# Heavy-chain mutations in an Fv against an Imm33-like protein

The target is an Imm33-like domain-containing protein from Chromobacterium: MQNSQEQIEICQKYSSEIIAPDDGEMIAIALETIGQLPIRGIRTFKQDGDNISWFFYCGDFSEAPDFFKPMHLSHLNEYLPEVMKYLCLEPGYKFMVDPYGFEDVWKEI

The starting antibody Fv, numbered sequentially along its heavy and light chains, is: VH: QVQLVQSGAEVKKPGASVKVSCKASGYIFIARSIHWVRQAPGQGLEWMGYILRIEDKIKYNEKFKGKATMTSDTSASTAYMELSSLRSDDTAVYYCARRKGNHNLFDYWGQGTTVTVSS VL: DIVMTQSPSTLSASVGDRVTITCKASQSIDTNVAWYQQKPGKAPKLLISDASTLESGVPSRFSGSGSGTEFTLTISSLQPDDFATYFCQQYYSDPVTFGQGTKLEIK

The predicted pose of the binder on its target:
């Protein structure tokens, strides 16, 4: 996956290494929350045998077992175009955004 | 398969501290809360609190505020609980447990860590 | 805090018996009750959630009932493997609390 200029700029802005998702990487997305605000993203370290580092949900979090659904990264833009610029933030980063200009990006310590 | 594997038994003197670990596997670590529950010898179970990394949330039972400190290392899928200023009545088995869904009941438990505090 | 009071504290029964363990809450907690089995030296095992929902892999001889303030765990035909201590737990409000336990002894 080639890095966009905007992805590079976001990483520079928030002092992140530029770590592109792997080719063929999956993401986890709470599909039933799409349409709620804010839009939230969390990048974590991949667990052994797993091909997911990014997690997205909107509005309130739920621990329900089926809250997150796996999705090919190639489909993410169809569902959450607003998050595409954050995809190169290194593991440990989180963000919250809305379509009205709110952006909060931080790294988990 | 979901597993919670805890660190081994500890023997401590009064006034010391202890840090118990709980390594999780078989599920998405950051998306599920890890709870701590203690059981003193011959006693029932007491809920101590939880940590939930995806929301950066830690909640303590008031009884254990100042005694227990809960942390985690997401890169190692490991939760920790530290007990400070140990007294003999802190002697117990300490369990980590995973919450079932959105309610504080527990479908998976670690094997327990015995902490013994003796002079 | 919500107090969960179990009875009896100790129960002796024979294989094949029907046994019932009761748990009373100090206030109404709807059906937000779980039951656990704990064998010596082992972690508790979740048997029942929501007062009456049997957890996956739990034998059908176990059942739960109740709502409000009074709840029961029933074993319809006691088996040797059922020797253990049983705890009820409320999860209606934090801090979640457990009953003091019922030790089931096989005669």
């Amino acid at each position: 996956m080639q890095n966009s200029q905007e992805q590079i700029e976001i990483c520079q802005k928030y002092s992140s290494e530029i770590i592109a998702p792997d080719d063929g990487e999956m993401i986890a997305i709470a599909l039933e929350t799409i349409g709620q605000l804010p839009i939230r993203g969390i990048r974590t370290f991949k667990q052994d045998g797993d091909n997911i580092s990014w997690f997205f949900y909107c509005g309130d979090f739920s621990e329900a077992p089926d809250f997150f659904k796996p999705m090919h990264l190639s489909h993410l833009n169809e569902y959450l175009p607003e998050v595409m610029k954050y995809l190169c933030l290194e593991p440990g980063y989180k963000f919250m955004v809305d379509p009205y200009g709110f952006e909060d990006v931080w790294k988990e310590i | 398969q979901v597993q919670l594997v805890q660190s081994g038994a500890e023997v401590k003197k009064p006034g010391a501290s202890v840090k118990v670990s709980c390594k999780a596997s078989g599920y998405i670590f950051i998306a599920r809360s890890i709870h701590w529950v203690r059981q003193a010898p011959g006693q029932g179970l007491e809920w101590m609190g939880y940590i939930l990394r995806i929301e950066d949330k830690i909640k303590y039972n008031e009884k254990f505020k100042g005694k227990a400190t809960m942390t985690s290392d997401t890169s190692a899928s490991t939760a920790y609980m530290e007990l400070s200023s140990l007294r003999s009545d802190d002697t117990a088995v300490y369990y980590c447990a995973r919450r079932k869904g959105n309610h504080n009941l527990f479908d998976y438990w670690g094997q327990g860590t015995t902490v013994t505090v003796s002079s | 805090d919500i107090v969960m009071t179990q009875s009896p504290s100790t129960l002796s029964a024979s294989v094949g018996d029907r046994v019932t363990i009761t748990c009373k809450a100090s206030q109404s907690i709807d059906t937000n009750v779980a039951w656990y089995q704990q064998k010596p030296g082992k972690a508790p095992k979740l048997l029942i959630s929501d007062a009456s929902t049997l957890e996956s892999g739990v034998p059908s001889r176990f059942s739960g009932s109740g709502s409000g303030t009074e709840f029961t765990l029933t074993i319809s035909s006691l088996q040797p493997d059922d020797f253990a201590t049983y705890f009820c737990q409320q999860y209606y409000s934090d801090p979640v609390t457990f009953g003091q336990g019922t030790k089931l002894e096989i005669k």

All structures and outcomes here come from computational prediction, and none is measured.

## Heavy R32, I54 and their neighbours

Heavy R32 forms a salt bridge with target E63, which heavy G101 only grazes. What do R32Y and G101R do?

Predicted affinity is far lower than for the starting design, which remains the template for further mutation. The Fv can no longer be placed reliably. Tyrosine cannot keep the salt bridge and arginine may crowd the glycine's space, so either could be responsible.

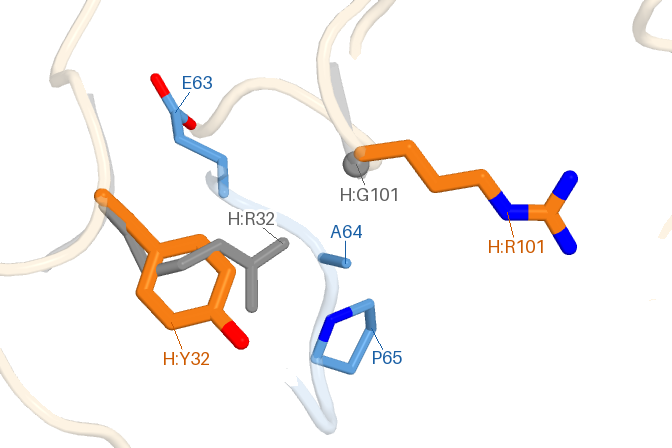
Heavy R32Y and G101R near target E63, A64 and P65, with old side chains gray, new ones orange and target residues blue. These views use one predicted model apiece and draw its polar contacts as dashes; the text goes by what most predictions agree on, which may be fewer bonds.

Heavy I54 nestles among target I42, Y57, F61 and F68, while heavy R32 and D56 pair with target E63 and K94, respectively. How do R32K, I54T and D56L fare?

Predicted binding is sharply reduced, and no dependable pose emerges. Lysine keeps its charge, so the likelier costs are a polar threonine in a hydrophobic patch and the loss of target K94's acidic partner.

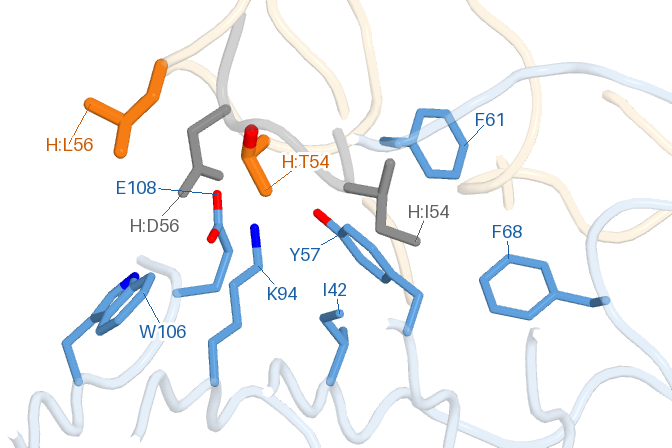
Heavy I54T and D56L with target I42, Y57, F61, F68 and K94.

Heavy I30 rests on target I42 and T44, and heavy R53 makes a backbone hydrogen bond to target K94 and a salt bridge to E108. What if I30Y and R53T accompany heavy I54S in the hydrophobic patch?

The trio is predicted to be strongly deleterious, leaving the contacts uncertain. Serine is probably too small and polar for the patch, though the other mutations may contribute.

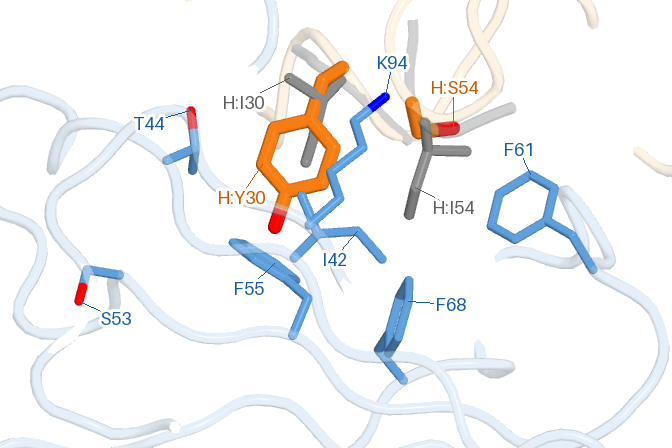
Heavy I54S and I30Y with target I42, T44, F55, F61 and F68.

Heavy S33 hydrogen-bonds to target E63 through both backbone and side chain, and heavy L52 leans on target F61. What follows from S33N and L52P?

The variant is far inferior by the score and has no trustworthy pose. Asparagine may be too long for serine's bonding geometry, while proline may distort CDR-H2.

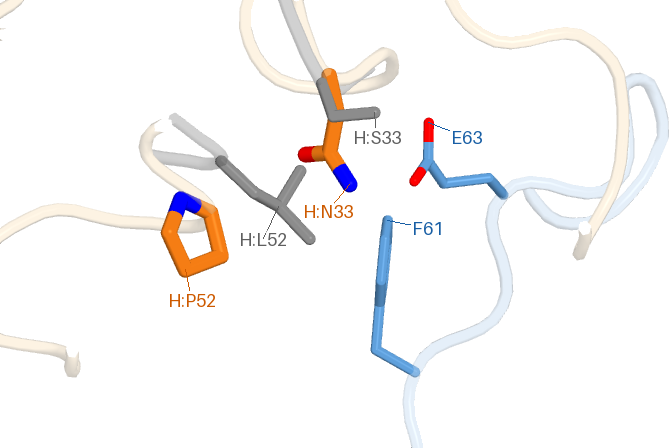
Heavy S33N and L52P beside target F61 and E63.

This round returns to heavy R32, paired with target E63, and heavy I54, in the hydrophobic patch. How does R32K do alongside I54Q?

Predicted affinity is much lower, and the placement is unreliable. Burying glutamine's amide among aromatic rings is a plausible cause, but the two mutations are not separated.

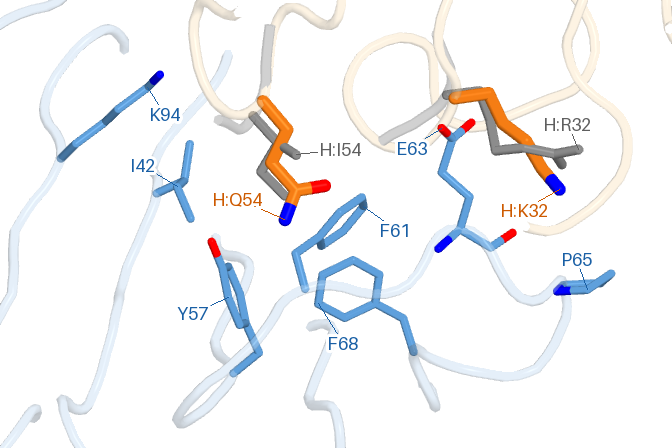
Heavy I54Q and R32K with target I42, Y57, F61, E63 and F68.

## The loops facing target F61 and E63

Heavy E55 lies against target F61, and heavy D56 forms the salt bridge to target K94. What is the effect of E55Y with D56S?

Predicted binding is greatly reduced, with no clear pose. Losing the salt bridge may explain this, although tyrosine's bulk could also matter.

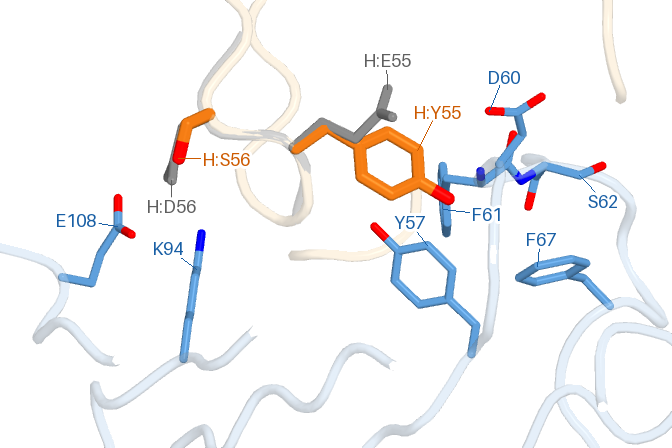
Heavy E55Y and D56S near target Y57, F61 and K94.

Target E63 receives hydrogen bonds from heavy S33 and a salt bridge from heavy R99. What happens with S33Y and R99M?

The pair is predicted to be highly deleterious, and the complex becomes uncertain. Methionine removes a countercharge, and tyrosine probably cannot fit where serine does.

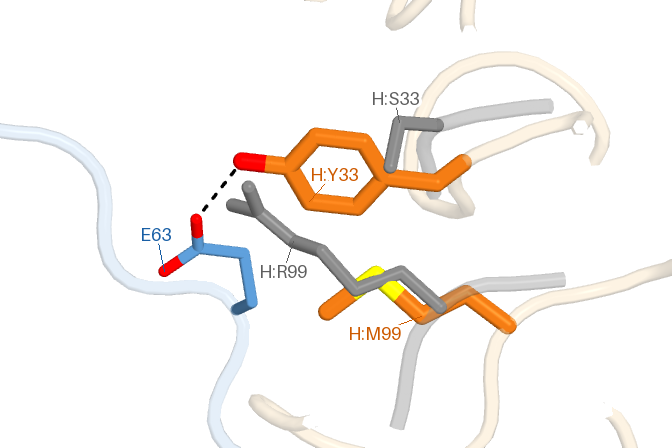
Heavy S33Y and R99M around target E63.

Heavy I28 contacts target F55, while heavy G101 brushes target E63. How do I28V and G101L compare with the template?

They are far inferior by the score and give no reliable contacts. Valine may reach target F55 less well, or the CDR-H3 loop may need glycine's small size and flexibility.

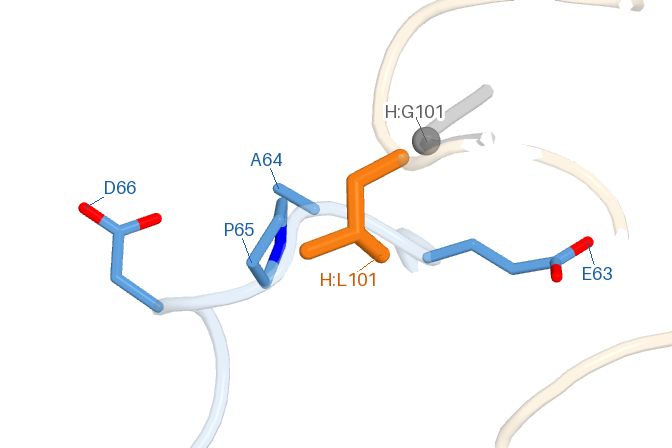
Heavy G101L beside target E63, A64, P65 and D66.

Heavy R53 pairs with target E108 and bonds through its backbone to target K94, while heavy E55 rests on target F61. What comes of R53P and E55D?

Predicted binding is improved, and this variant becomes the template. Heavy P53 keeps the backbone bond, while D55 only skims target Y57 and F61. The salt bridge to target E108 disappears, as does heavy R32's to target E63, so the contacts do not explain the gain. Proline may stiffen the loop in a suitable shape.

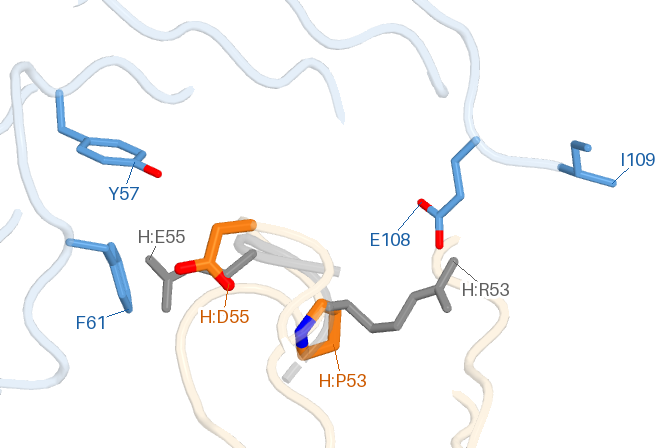
Heavy R53P and E55D with target Y57, F61 and E108.

Heavy L52 now touches target F61 and E63, and heavy I54 still fills the hydrophobic patch. What do L52V and I54V bring?

Predicted affinity is far lower than the template's, without a credible pose. Both side chains stay hydrophobic but lose a carbon, suggesting that reach and shape matter at one or both positions.

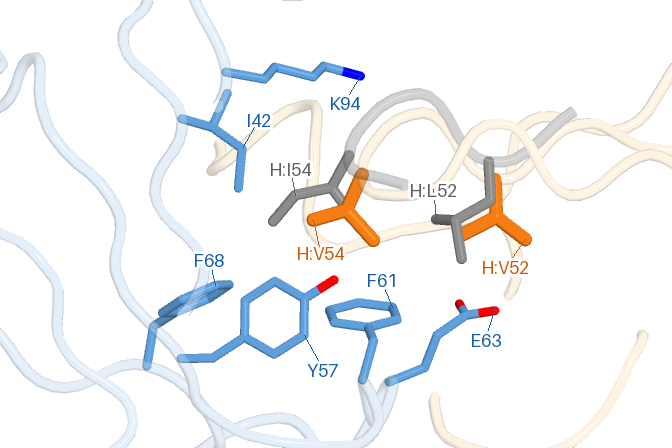
Heavy L52V and I54V with target I42, Y57, F61, E63 and F68.

## Around target S62 and E63

Heavy S33 and R99 both hold target E63. How does the design respond to S33D and R99F?

Predicted binding is severely reduced, and the pose is unresolved. Adding a negative charge while removing a positive one probably makes the site inhospitable to glutamate.

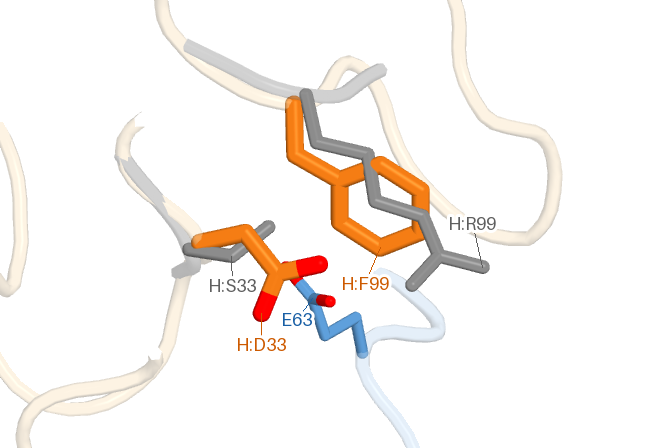
Heavy S33D and R99F around target E63.

Heavy A31 lightly touches target F61, E63 and F68, close to heavy S33's hydrogen bonds with that glutamate. What about A31S with S33D?

This round is predicted to be strongly deleterious, with no dependable placement. Heavy R99 is retained, so repulsion between heavy D33 and target E63 may suffice, though A31S cannot be cleared.

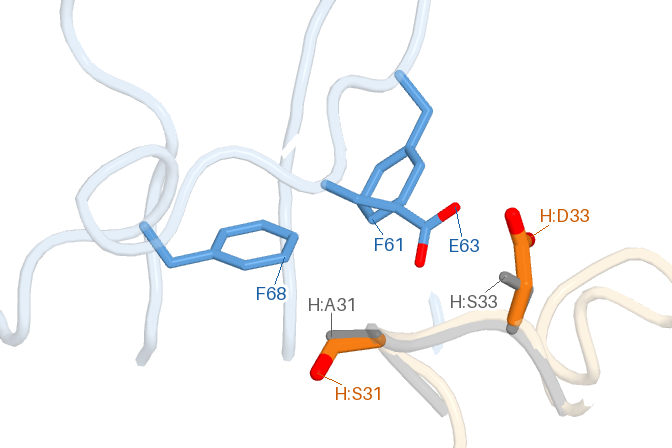
Heavy A31S and S33D near target F61, E63 and F68.

Heavy N102 hydrogen-bonds to target S62 and the backbone of E63, the residue that heavy S33 grips and G101 grazes. Where do S33E, G101K and N102T lead?

They lead to much lower predicted affinity and an uncertain interface. An acid again faces target E63, while lysine may crowd the loop and threonine may miss asparagine's bonds.

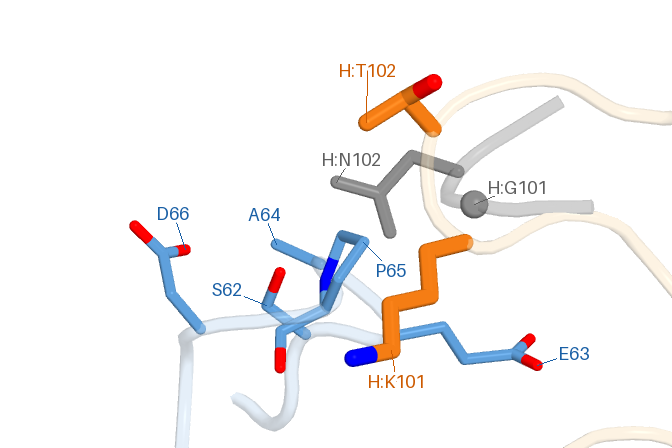
Heavy N102T and G101K along target S62 to D66.

Heavy L52 sits against target F61 and E63, and heavy N102 bonds to target S62 and E63. What results from L52T and N102I?

The result is far inferior by the score, and no firm pose appears. Isoleucine's side chain cannot hydrogen-bond, and threonine probably covers target F61 less well.

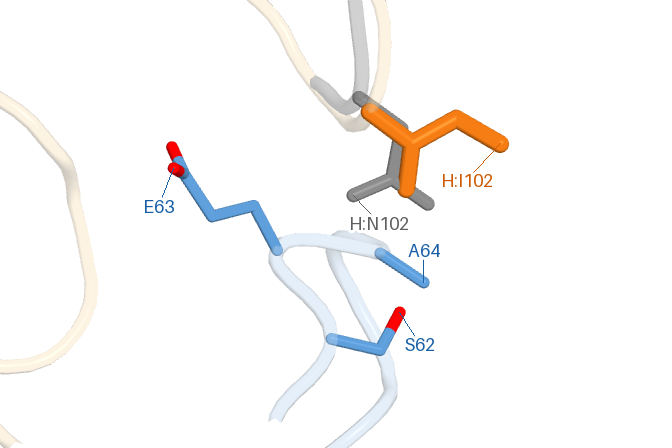
Heavy N102I beside target S62, E63 and A64.

## CDR-H1 and the tip of CDR-H3

Heavy I28 meets target F55, while heavy D55 hardly reaches target Y57 and F61. How do I28F and D55V fare?

Predicted affinity is higher, and both mutations enter the template. Heavy F28 spreads over target D50, I52 and F55, and heavy V55 rests on target F61. Heavy Y27 and F29 gain backbone hydrogen bonds to target Q47 and heavy R32 recovers its salt bridge, although heavy I54 loses target Y57. Broader packing at either mutated site may account for the gain.

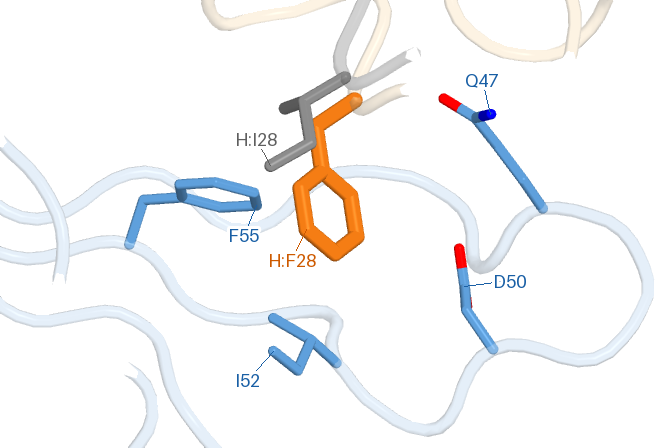
Heavy I28F with target Q47, D50, I52 and F55.

Heavy N102 bonds to target S62 and the E63 backbone, whereas heavy H103 has no lasting target contact. What do N102D and H103L do?

The pair is predicted to be beneficial and is carried forward. Heavy D102 keeps both bonds and adds packing against target S62, despite lying near the like charge of target E63. Heavy L103 makes no consistent contact either. The contacts leave the gain largely unexplained, and loop shape may play a part.

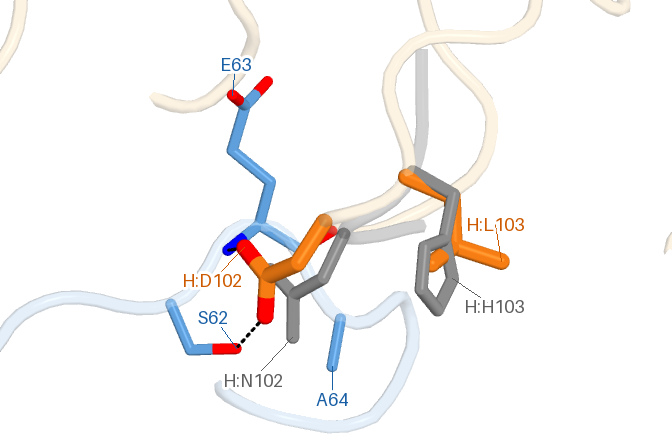
Heavy N102D and H103L near target S62, E63 and A64.

Heavy F28 lies on target I52 and F55, heavy R32 engages both the charge and backbone of target E63, and heavy V55 touches target F61. What is the effect of F28Y, R32K and V55E?

The variant is superior by the score and becomes the template. Heavy Y28 keeps the ring's packing and adds a hydrogen bond to target D50, a possible source of the gain. Heavy K32 retains only the backbone bond, heavy E55 rests on target F61, and heavy I54 regains target Y57. Lysine's acceptance here suggests that the earlier R32K variants suffered from their other mutations.

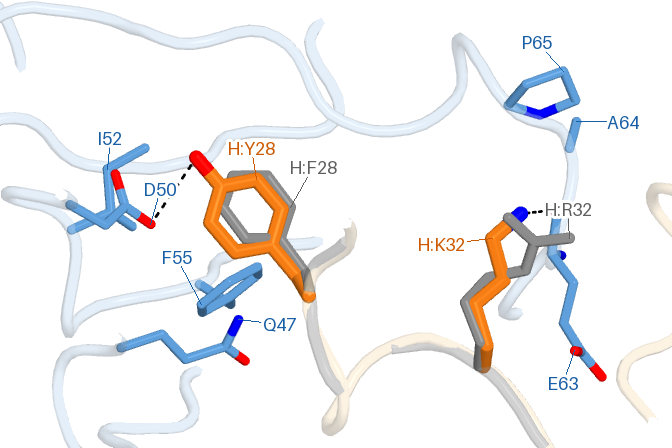
Heavy F28Y and R32K with target D50, I52, F55 and E63.

Heavy Y27 and F29 make backbone hydrogen bonds to target Q47, and heavy A31 sits against target F68. What follows from Y27T, F29Y and A31Y?

Predicted binding is greatly reduced, so the template stays. The pose shifts, with heavy Y31 lying against target L37, P38, D98 and F102 and hydrogen-bonding to that aspartate. Heavy T27 just brushes target Y100, heavy Y29 has no stable contact, and heavy T74 loses target E108. Tyrosine may be too large for alanine's place, pushing the Fv aside.

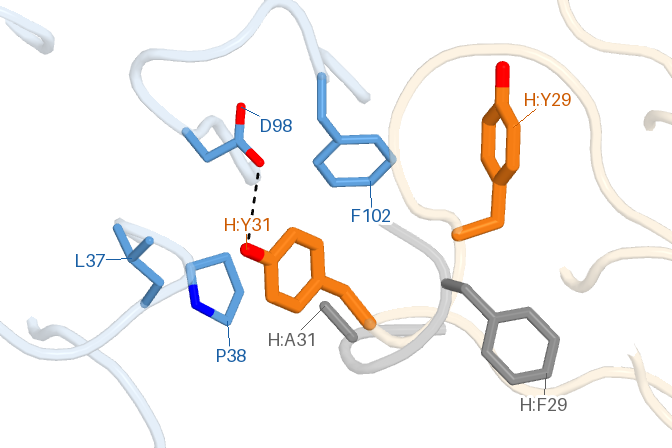
Heavy A31Y and F29Y with target L37, P38, D98 and F102.

## The whole interface

The best design carries heavy I28Y, R32K, R53P, N102D and H103L, with the light chain unchanged. Its predicted affinity is far higher than the starting design's, and its interface is confidently modelled.

Its sequence is: VH: QVQLVQSGAEVKKPGASVKVSCKASGYYFIAKSIHWVRQAPGQGLEWMGYILPIEDKIKYNEKFKGKATMTSDTSASTAYMELSSLRSDDTAVYYCARRKGDLNLFDYWGQGTTVTVSS VL: DIVMTQSPSTLSASVGDRVTITCKASQSIDTNVAWYQQKPGKAPKLLISDASTLESGVPSRFSGSGSGTEFTLTISSLQPDDFATYFCQQYYSDPVTFGQGTKLEIK

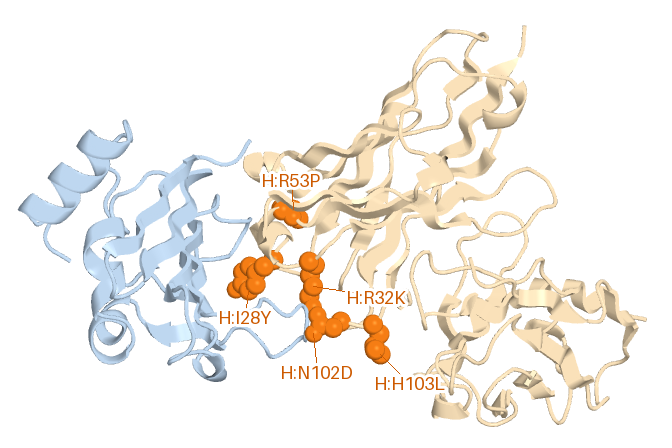
The final complex, with the target pale blue, the binder pale orange and side chains that differ from the start as orange spheres.

The predictions favor an interface carried by the heavy chain, though every round combines mutations and single-position preferences remain inferences. The target's hydrophobic surface suits full-sized aliphatic side chains: heavy I54 against target I42, Y57, F61 and F68, heavy L52 on target F61, and heavy I30 on target I42, T44 and F55. An aromatic ring at heavy position 28 covers target I52 and F55, and tyrosine also bonds to target D50.

Among polar contacts, the predictions favor surrounding target E63 with small heavy S33, positive heavy R99 and a basic residue at heavy position 32. Aspartate or asparagine at heavy position 102 serves target S62, heavy D56 pairs with target K94, and the CDR-H1 backbone meets target Q47. Proline suits heavy position 53, while position 55 accepts glutamate, aspartate or valine.

On the heavy chain, the predictions argue against acidic or larger residues at 33, smaller or polar ones at 52 and 54, bulk at 31 and 101, and removing the charge at 56 or 99.